Substitutions in a nanobody directed at dihydroneopterin aldolase

The target was 7,8-dihydroneopterin aldolase from Gammaproteobacteria.

Target sequence: MDCVFIEGLEVEAIIGVLDWERTVEQRLLVDLDLGWDNRRPATSGALEDALDYAAVAGVARDCLREGRFHLLETAAEELASVLNERFGVTYRRIVLRKPGAVPGTKSVGVTIVRGGEA

Starting nanobody, numbered sequentially along the chain: QVQLQESGGGLVQAGGSLRLSCAASERISSFLSMGWFRQAPGREREFLAQIYWRSGSTYYAESVKDRTTISRDNAKNTVYLEMNNLNADDTGIYFCAASKGYNLDDPEEVDYWGQGTQVTVSS

Structure prediction before any mutation:
């Protein structure tokens, strides 16, 4: 399936349920794989047929920063909904990582897939 | 302006359940979150639950999460609160809240408050 992707988007955001987490921004890493028919823009040459990955990154960053979410799972679900609503993408694979959150790991996080039957 | 109207309050027996409704006067799509607070006499408003309108994801205050459910009906622009196993400490005014932002657990971020509905728990 054709996708447009973003890899390693860094977002400073409030995330978590602990008292200190509610007041200190943490670094999140975001990977997105978004279903998109890339043949259309390749054939037409029209920029408006392409998925605007800069706009996607901006929307994702705003969602996570403004959200101040308590759970990564909730953040991922809301981001998936926002991307569907704003860009019309059906297939969405979202990975949210907290680098260094658990000692001895590179990162911990969640992966969700929505619209996976595409 | 947005009007939030709670209903379903009243007298409830200890051990019973409450089911509250909150109808919004405008299309809910202008909000990102809706939820419920309560206020016991002489205390500050206490966050209970919120629902993220777009995704339907929910978040609950720790003190009530095991007996509380928030839900929505998009077609009716309505959010619901169900709470079971009530006790006297649950007596208070229950407020519907809405925000154009994501978080309701900070009352300063609430954009719209309902008028509140009284819930009284008797033994």
């Amino acid at each position: 399936m054709d996708c447009v992707f973003i890899e390693g988007l860094e977002v400073e955001a409030i995330i978590g349920v602990l008292d200190w987490e509610r007041t200190v921004e943490q670094r999140l890493l975001v990977d997105l794989d978004l279903g998109w028919d890339n043949r259309r823009p390749a054939t037409s040459g029209a920029l408006e047929d392409a998925l605007d990955y800069a706009a996607v990154a901006g929307v994702a960053r705003d969602c996570l920063r403004e959200g101040r979410f308590h759970l990564l799972e909730t953040a991922a679900e809301e981001l998936a909904s926002v991307l569907n609503e704003r860009f019309g993408v059906t297939y969405r694979r979202i990975v949210l990582r907290k680098p260094g959150a658990v000692p001895g790991t590179k990162s911990v996080g969640v992966t969700i897939v929505r619209g996976g039957e595409a | 302006q947005v009007q939030l109207q709670e209903s379903g309050g009243g007298l409830v027996q200890a051990g019973g359940s409450l089911r509250l409704s909150c109808a919004a006067s405008e299309r809910i799509s202008s909000f990102l979150s809706m939820g419920w607070f309560r206020q016991a006499p002489g205390r500050e408003r206490e966050f209970l639950a919120q629902i993220y309108w777009r995704s339907g994801s929910t978040y609950y205050a720790e003190s009530v999460k095991d007996r509380t459910t928030i839900s929505r009906d998009n077609a009716k622009n309505t959010v619901y609160l169900e709470m079971n196993n009530l006790n006297a400490d649950d007596t208070g005014i229950y407020f519907c809240a809405a925000s154009k932002g994501y978080n309701l657990d900070d009352p300063e971020e609430v954009d719209y408050w309902g008028q509140g509905t009284q819930v009284t728990v008797s033994s």

Every structure and every effect on binding described here was predicted by computation, not measured.

The first trial combined Y102W and D105P in the binder's CDR3 loop. Y102 had rested against target residues C63, E66, G67, F69 and E78, while D105 had formed a hydrogen bond with target H70. The pair pushed predicted binding sharply downward, and the starting design remained the baseline. No reliable bound arrangement emerged. The larger ring may have fitted poorly, or proline may have distorted the loop, but the two effects could not be separated.

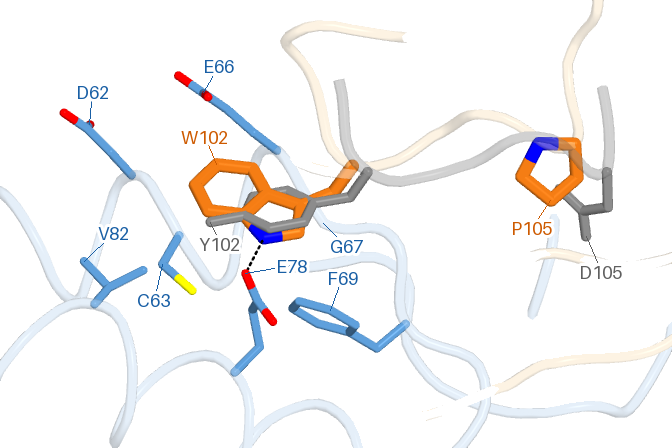
Y102W and D105P near target residues including C63, E66, F69 and E78, with old side chains gray, new ones orange and target residues blue. The close-ups each come from a single predicted structure, whose polar contacts are dashed; a bond that most other predictions lack is treated as absent in the text.

The second trial made Y59Q in CDR2, where the tyrosine had leaned on target H70. Modelled binding held about steady, and the substitution was not kept. Glutamine still lay against H70, suggesting that this contact did not require a ring. Elsewhere, binder Y102 gained a hydrogen bond to target E78 and binder N103 gained one to the backbone of target E66, while binder D105 lost its bond to H70.

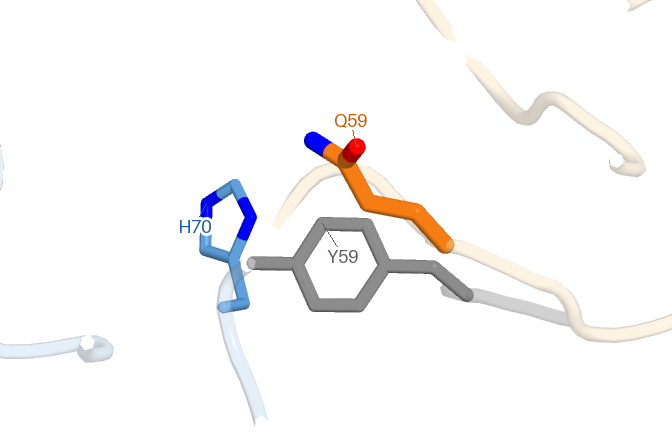
Y59Q beside target H70.

The third trial paired Y59R with Y102R, replacing the tyrosine at target H70 and the one spanning target C63, E66, G67, F69 and E78. This variant was predicted to bind far worse and was discarded. It could not be placed with confidence. Despite the nearby glutamates, a flexible, charged side chain may have been a poor replacement for the ring at 102, though either substitution could have contributed.

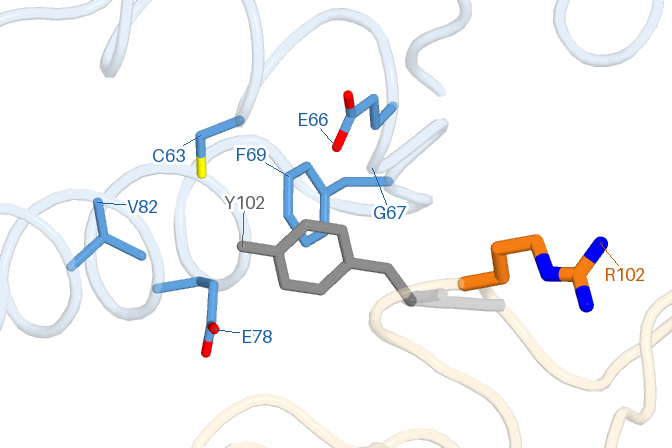
Y102R laid onto the earlier design's pose, near target C63, E66, F69 and E78.

The fourth trial introduced N103V in CDR3. The asparagine had hydrogen-bonded to the backbone of target G67 and touched target R68. The prediction was a probable improvement, and the variant became the baseline. Valine kept the R68 contact without the backbone bond, and the bond from binder D105 to target H70 also disappeared. A small nonpolar group may have suited the hydrocarbon stem of R68, and it would have cost less than an amide to withdraw from water.

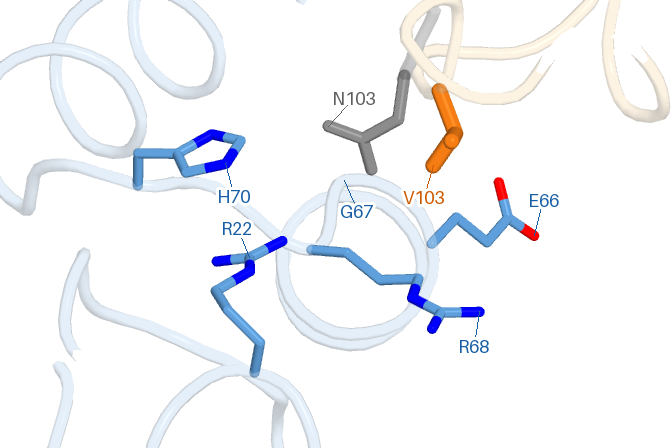
N103V with target G67, R68 and their neighbours.

The fifth trial made R54Q in CDR2. The arginine had formed salt bridges with target E78 and E85 and lain along S81, V82 and E85 of the same helix. The substitution drove computed binding steeply down and was dropped. No dependable complex was obtained. Glutamine, being shorter and neutral, presumably could not replace a positive charge shared between two carboxylates.

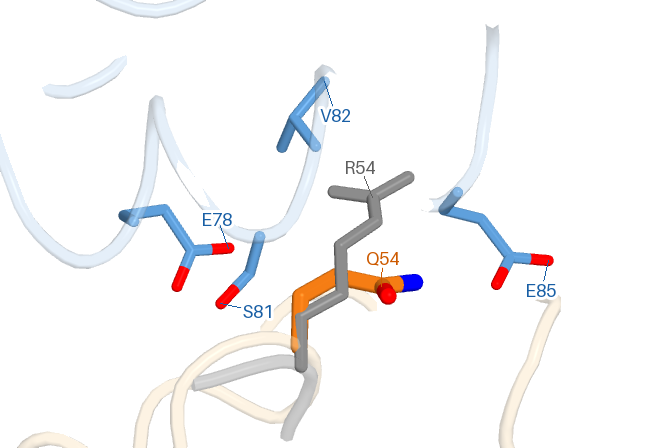
R54Q beside target E78, S81, V82 and E85.

The sixth trial made S55R, replacing a serine that had sat against target E77 and E78 and hydrogen-bonded to the latter. With arginine there, modelled binding fell a long way, and the baseline stood. The variant's position on the target was uncertain. Although the acidic surroundings might have welcomed a positive charge, the site probably lacked room for so long a side chain.

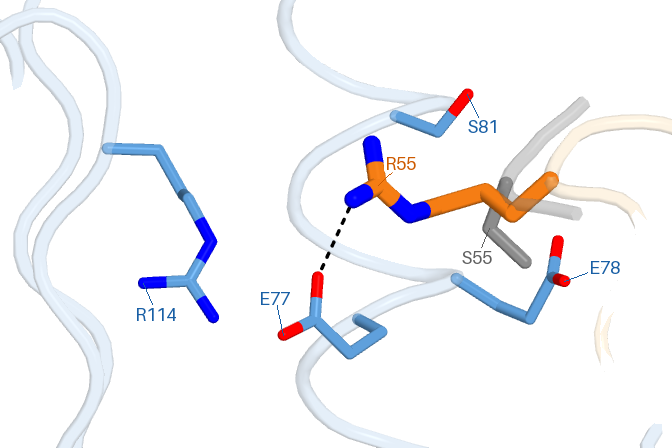
S55R near target E77, E78, S81 and R114.

The seventh trial tested Y59N. In the current baseline, the tyrosine both touched target H70 and hydrogen-bonded to it. The variant was expected to bind much as before and was not adopted. Asparagine kept the contact without the bond. As with glutamine, a smaller amide seemed to serve about as well as tyrosine here.

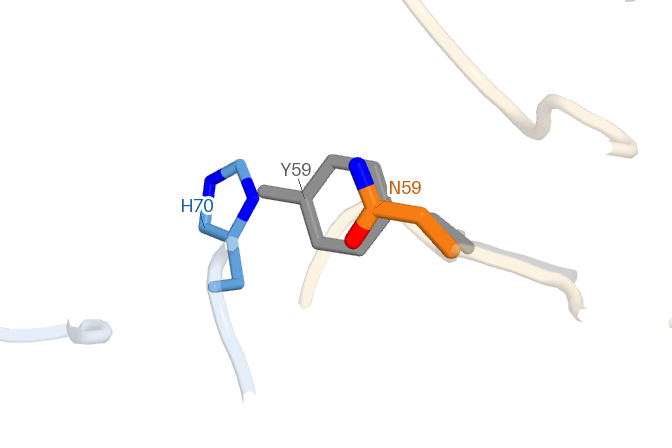
Y59N beside target H70.

The eighth trial combined Y52D and S55D in CDR2. Y52 had lain against target F69 and T74, and S55 against target E77 and E78, with its hydrogen bond to E78. The prediction pointed to a severe impairment, and neither substitution was retained. No convincing binding mode remained. Added negative charge near the target's glutamates and the loss of aromatic packing were both plausible causes.

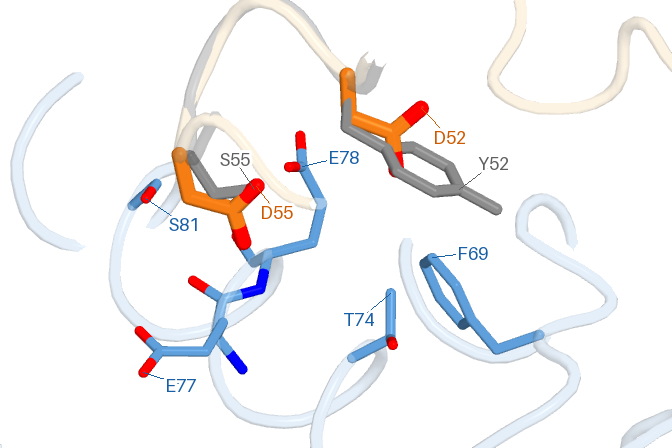
Y52D and S55D laid onto the earlier design's pose, near target F69, T74, E77 and E78.

The ninth trial made Y59W, again replacing the tyrosine that touched and hydrogen-bonded to target H70. The substitution moved predicted binding upward and joined N103V in the baseline. Tryptophan kept the H70 contact and also reached target V17 and L71. Its larger ring system probably covered nonpolar surface that tyrosine, glutamine and asparagine had all left unused.

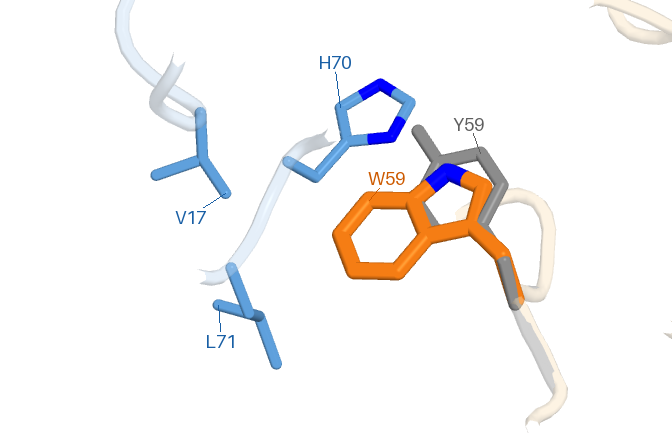
Y59W with target V17, H70 and L71.

The tenth trial paired R54T with Y102F. R54 had bridged target E78 and E85, while Y102, besides its broad packing, now hydrogen-bonded to E78. When both were replaced, modelled binding dropped heavily, and the baseline was unchanged. The variant had no trustworthy placement. Threonine lacked the charge and phenylalanine the hydroxyl, so E78 probably lost two polar partners at once. The effect of Y102F alone remained unknown.

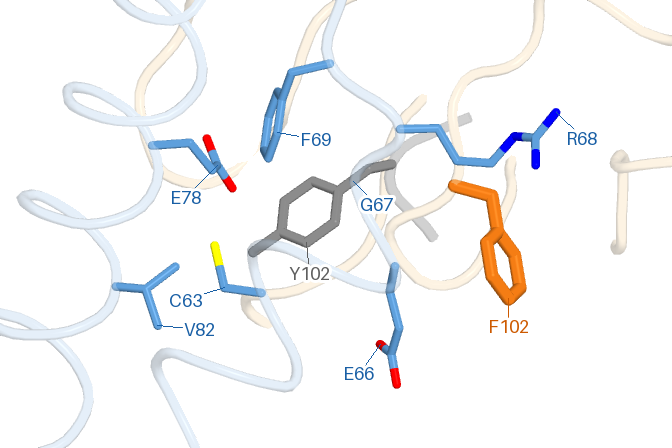
Y102F among target residues including C63, E66, F69 and E78.

The eleventh trial combined R54T with D105T. R54 had supplied the salt bridges to target E78 and E85, whereas D105 by now only grazed target H70. This variant was computed to bind much worse and was set aside. Its contacts could not be assigned reliably. Loss of the arginine was the likelier cause, given the result for R54Q, although R54T was not tested alone.

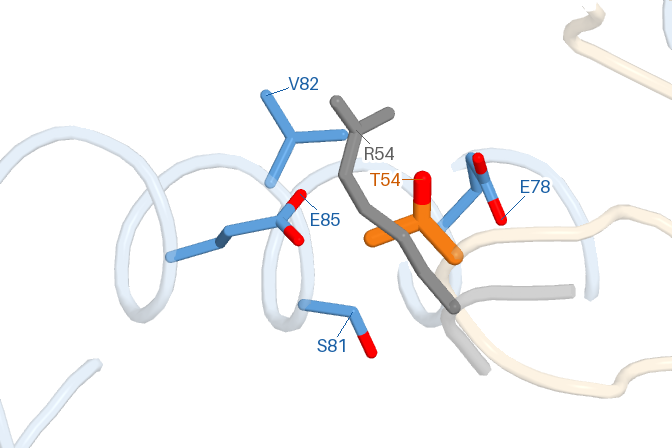
R54T beside target E78, S81, V82 and E85.

The twelfth trial introduced W53I in CDR2 and K100R in CDR3. Neither original residue had touched the target consistently. The prediction was a probable gain in binding, and both substitutions entered the baseline. The new residues made no lasting target contact either, so the contacts did not explain the result. An indirect effect on loop shape was possible, but neither substitution could be credited separately.

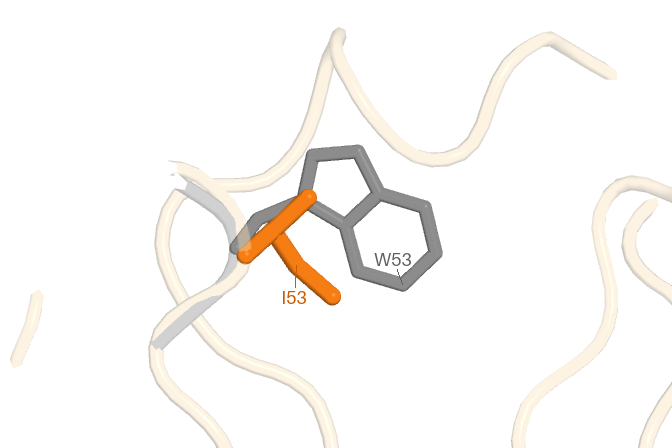
W53I, with no target residue close enough to be drawn.

The thirteenth trial made Y102G, removing a side chain that had rested on target C63, E66, G67 and E78 and hydrogen-bonded to E78. This sent predicted binding far downward, and the tyrosine was kept. Glycine only brushed target E66 and R68. Binder L32 now met target E66, while binder Y52 touched target E78 and hydrogen-bonded to the backbone of target G67. The nanobody had apparently shifted, without making up for the missing ring.

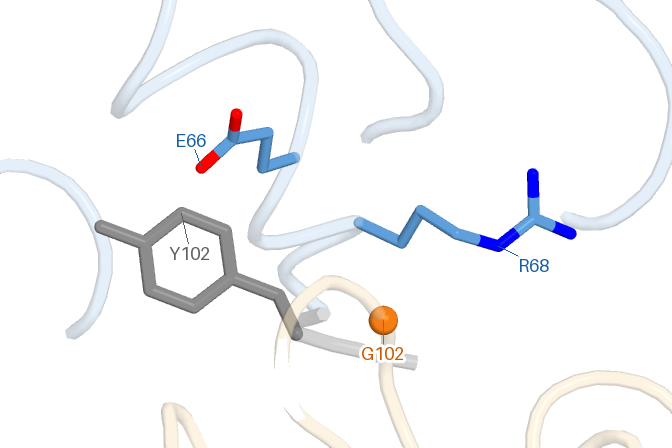
Y102G near target E66 and R68, with the old binder laid onto the new pose.

The fourteenth trial tested Y102R alone, replacing the same tyrosine and its contacts with target C63, E66, G67 and E78. Modelled binding declined steeply, and the baseline stood. Arginine made only a glancing contact with E66, while binder D105 formed a new salt bridge with target R22. Opposite charge seemed insufficient at a site that had accommodated a flat ring.

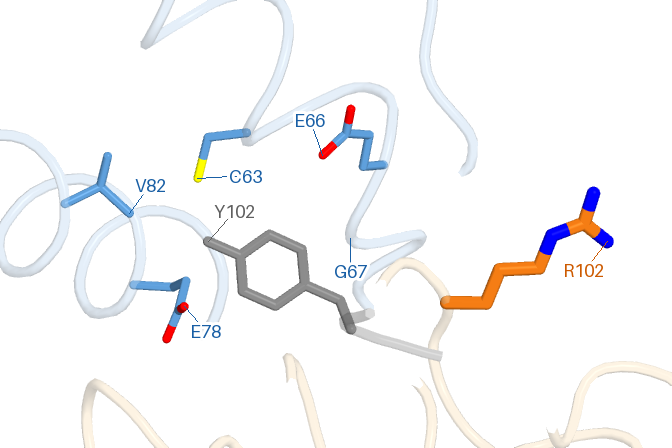
Y102R with target C63, E66, G67, E78 and V82.

The fifteenth trial made Y52N, where the tyrosine had packed against target F69 and T74. The variant was predicted to bind far more weakly and was not carried forward. No well-defined complex emerged. Because asparagine added no charge, the result suggested that losing the ring was costly in itself, as it may also have been in the pair containing Y52D.

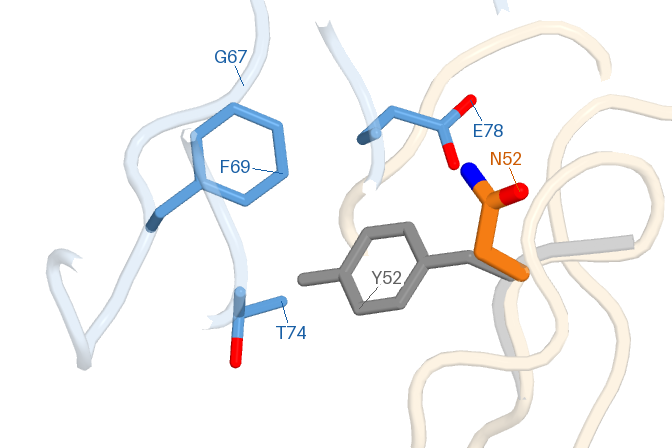
Y52N laid onto the earlier design's pose, near target G67, F69, T74 and E78.

The sixteenth trial made Y102V, replacing the ring that lay against target C63, E66, G67 and E78. The computed outcome was a probable large impairment, and the baseline was retained. Valine touched target R68 instead, and binder D105 again paired with target R22. Nonpolar character alone apparently did not suffice without tyrosine's reach, flat face or hydroxyl.

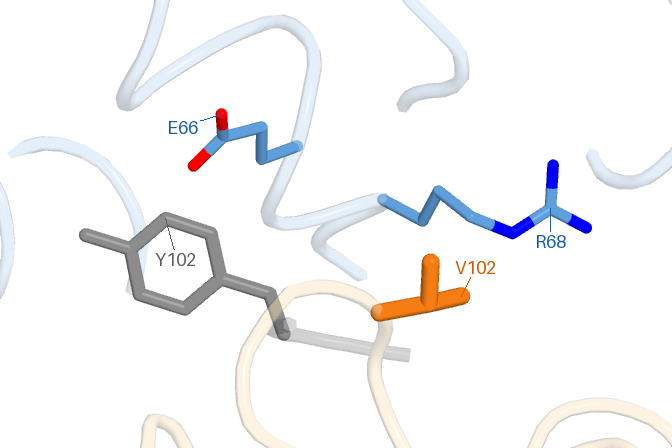
Y102V near target E66 and R68, with the old binder laid onto the new pose.

The best design carried W53I, Y59W, K100R and N103V. It was predicted to bind far better than the starting nanobody, and its interface was modelled with confidence.

Final sequence: QVQLQESGGGLVQAGGSLRLSCAASERISSFLSMGWFRQAPGREREFLAQIYIRSGSTWYAESVKDRTTISRDNAKNTVYLEMNNLNADDTGIYFCAASRGYVLDDPEEVDYWGQGTQVTVSS

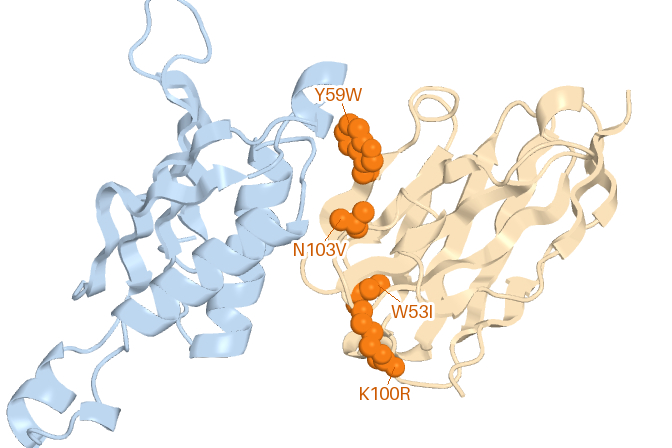
The whole final complex, with the target pale blue, the binder pale orange and the side chains changed by W53I, Y59W, K100R and N103V as orange spheres.

The predictions favored a binder that surrounded target E78 with three complementary side chains. Arginine at 54 bridged it and target E85, a small serine at 55 hydrogen-bonded to it, and tyrosine at 102 added another hydrogen bond while covering target C63, E66 and G67. Around this core, they favored tyrosine at 52 against target F69 and T74, and valine at 103 against target R68. Binder position 59 tolerated amides but did best with tryptophan, which spanned target V17, H70 and L71 and hydrogen-bonded to H70 in the final model. Binder I53 and R100 were favored as a pair, for reasons that remained unclear.

The predictions argued against giving up the arginine at binder position 54, placing a long side chain such as arginine at 55, exchanging the ring at 52 for a small polar group, or replacing the tyrosine at 102 with glycine, valine or arginine. Although the target surface was acidic, adding positive charge beside its glutamates did not help. The predicted gains at the interface came from nonpolar side chains placed around an intact polar core.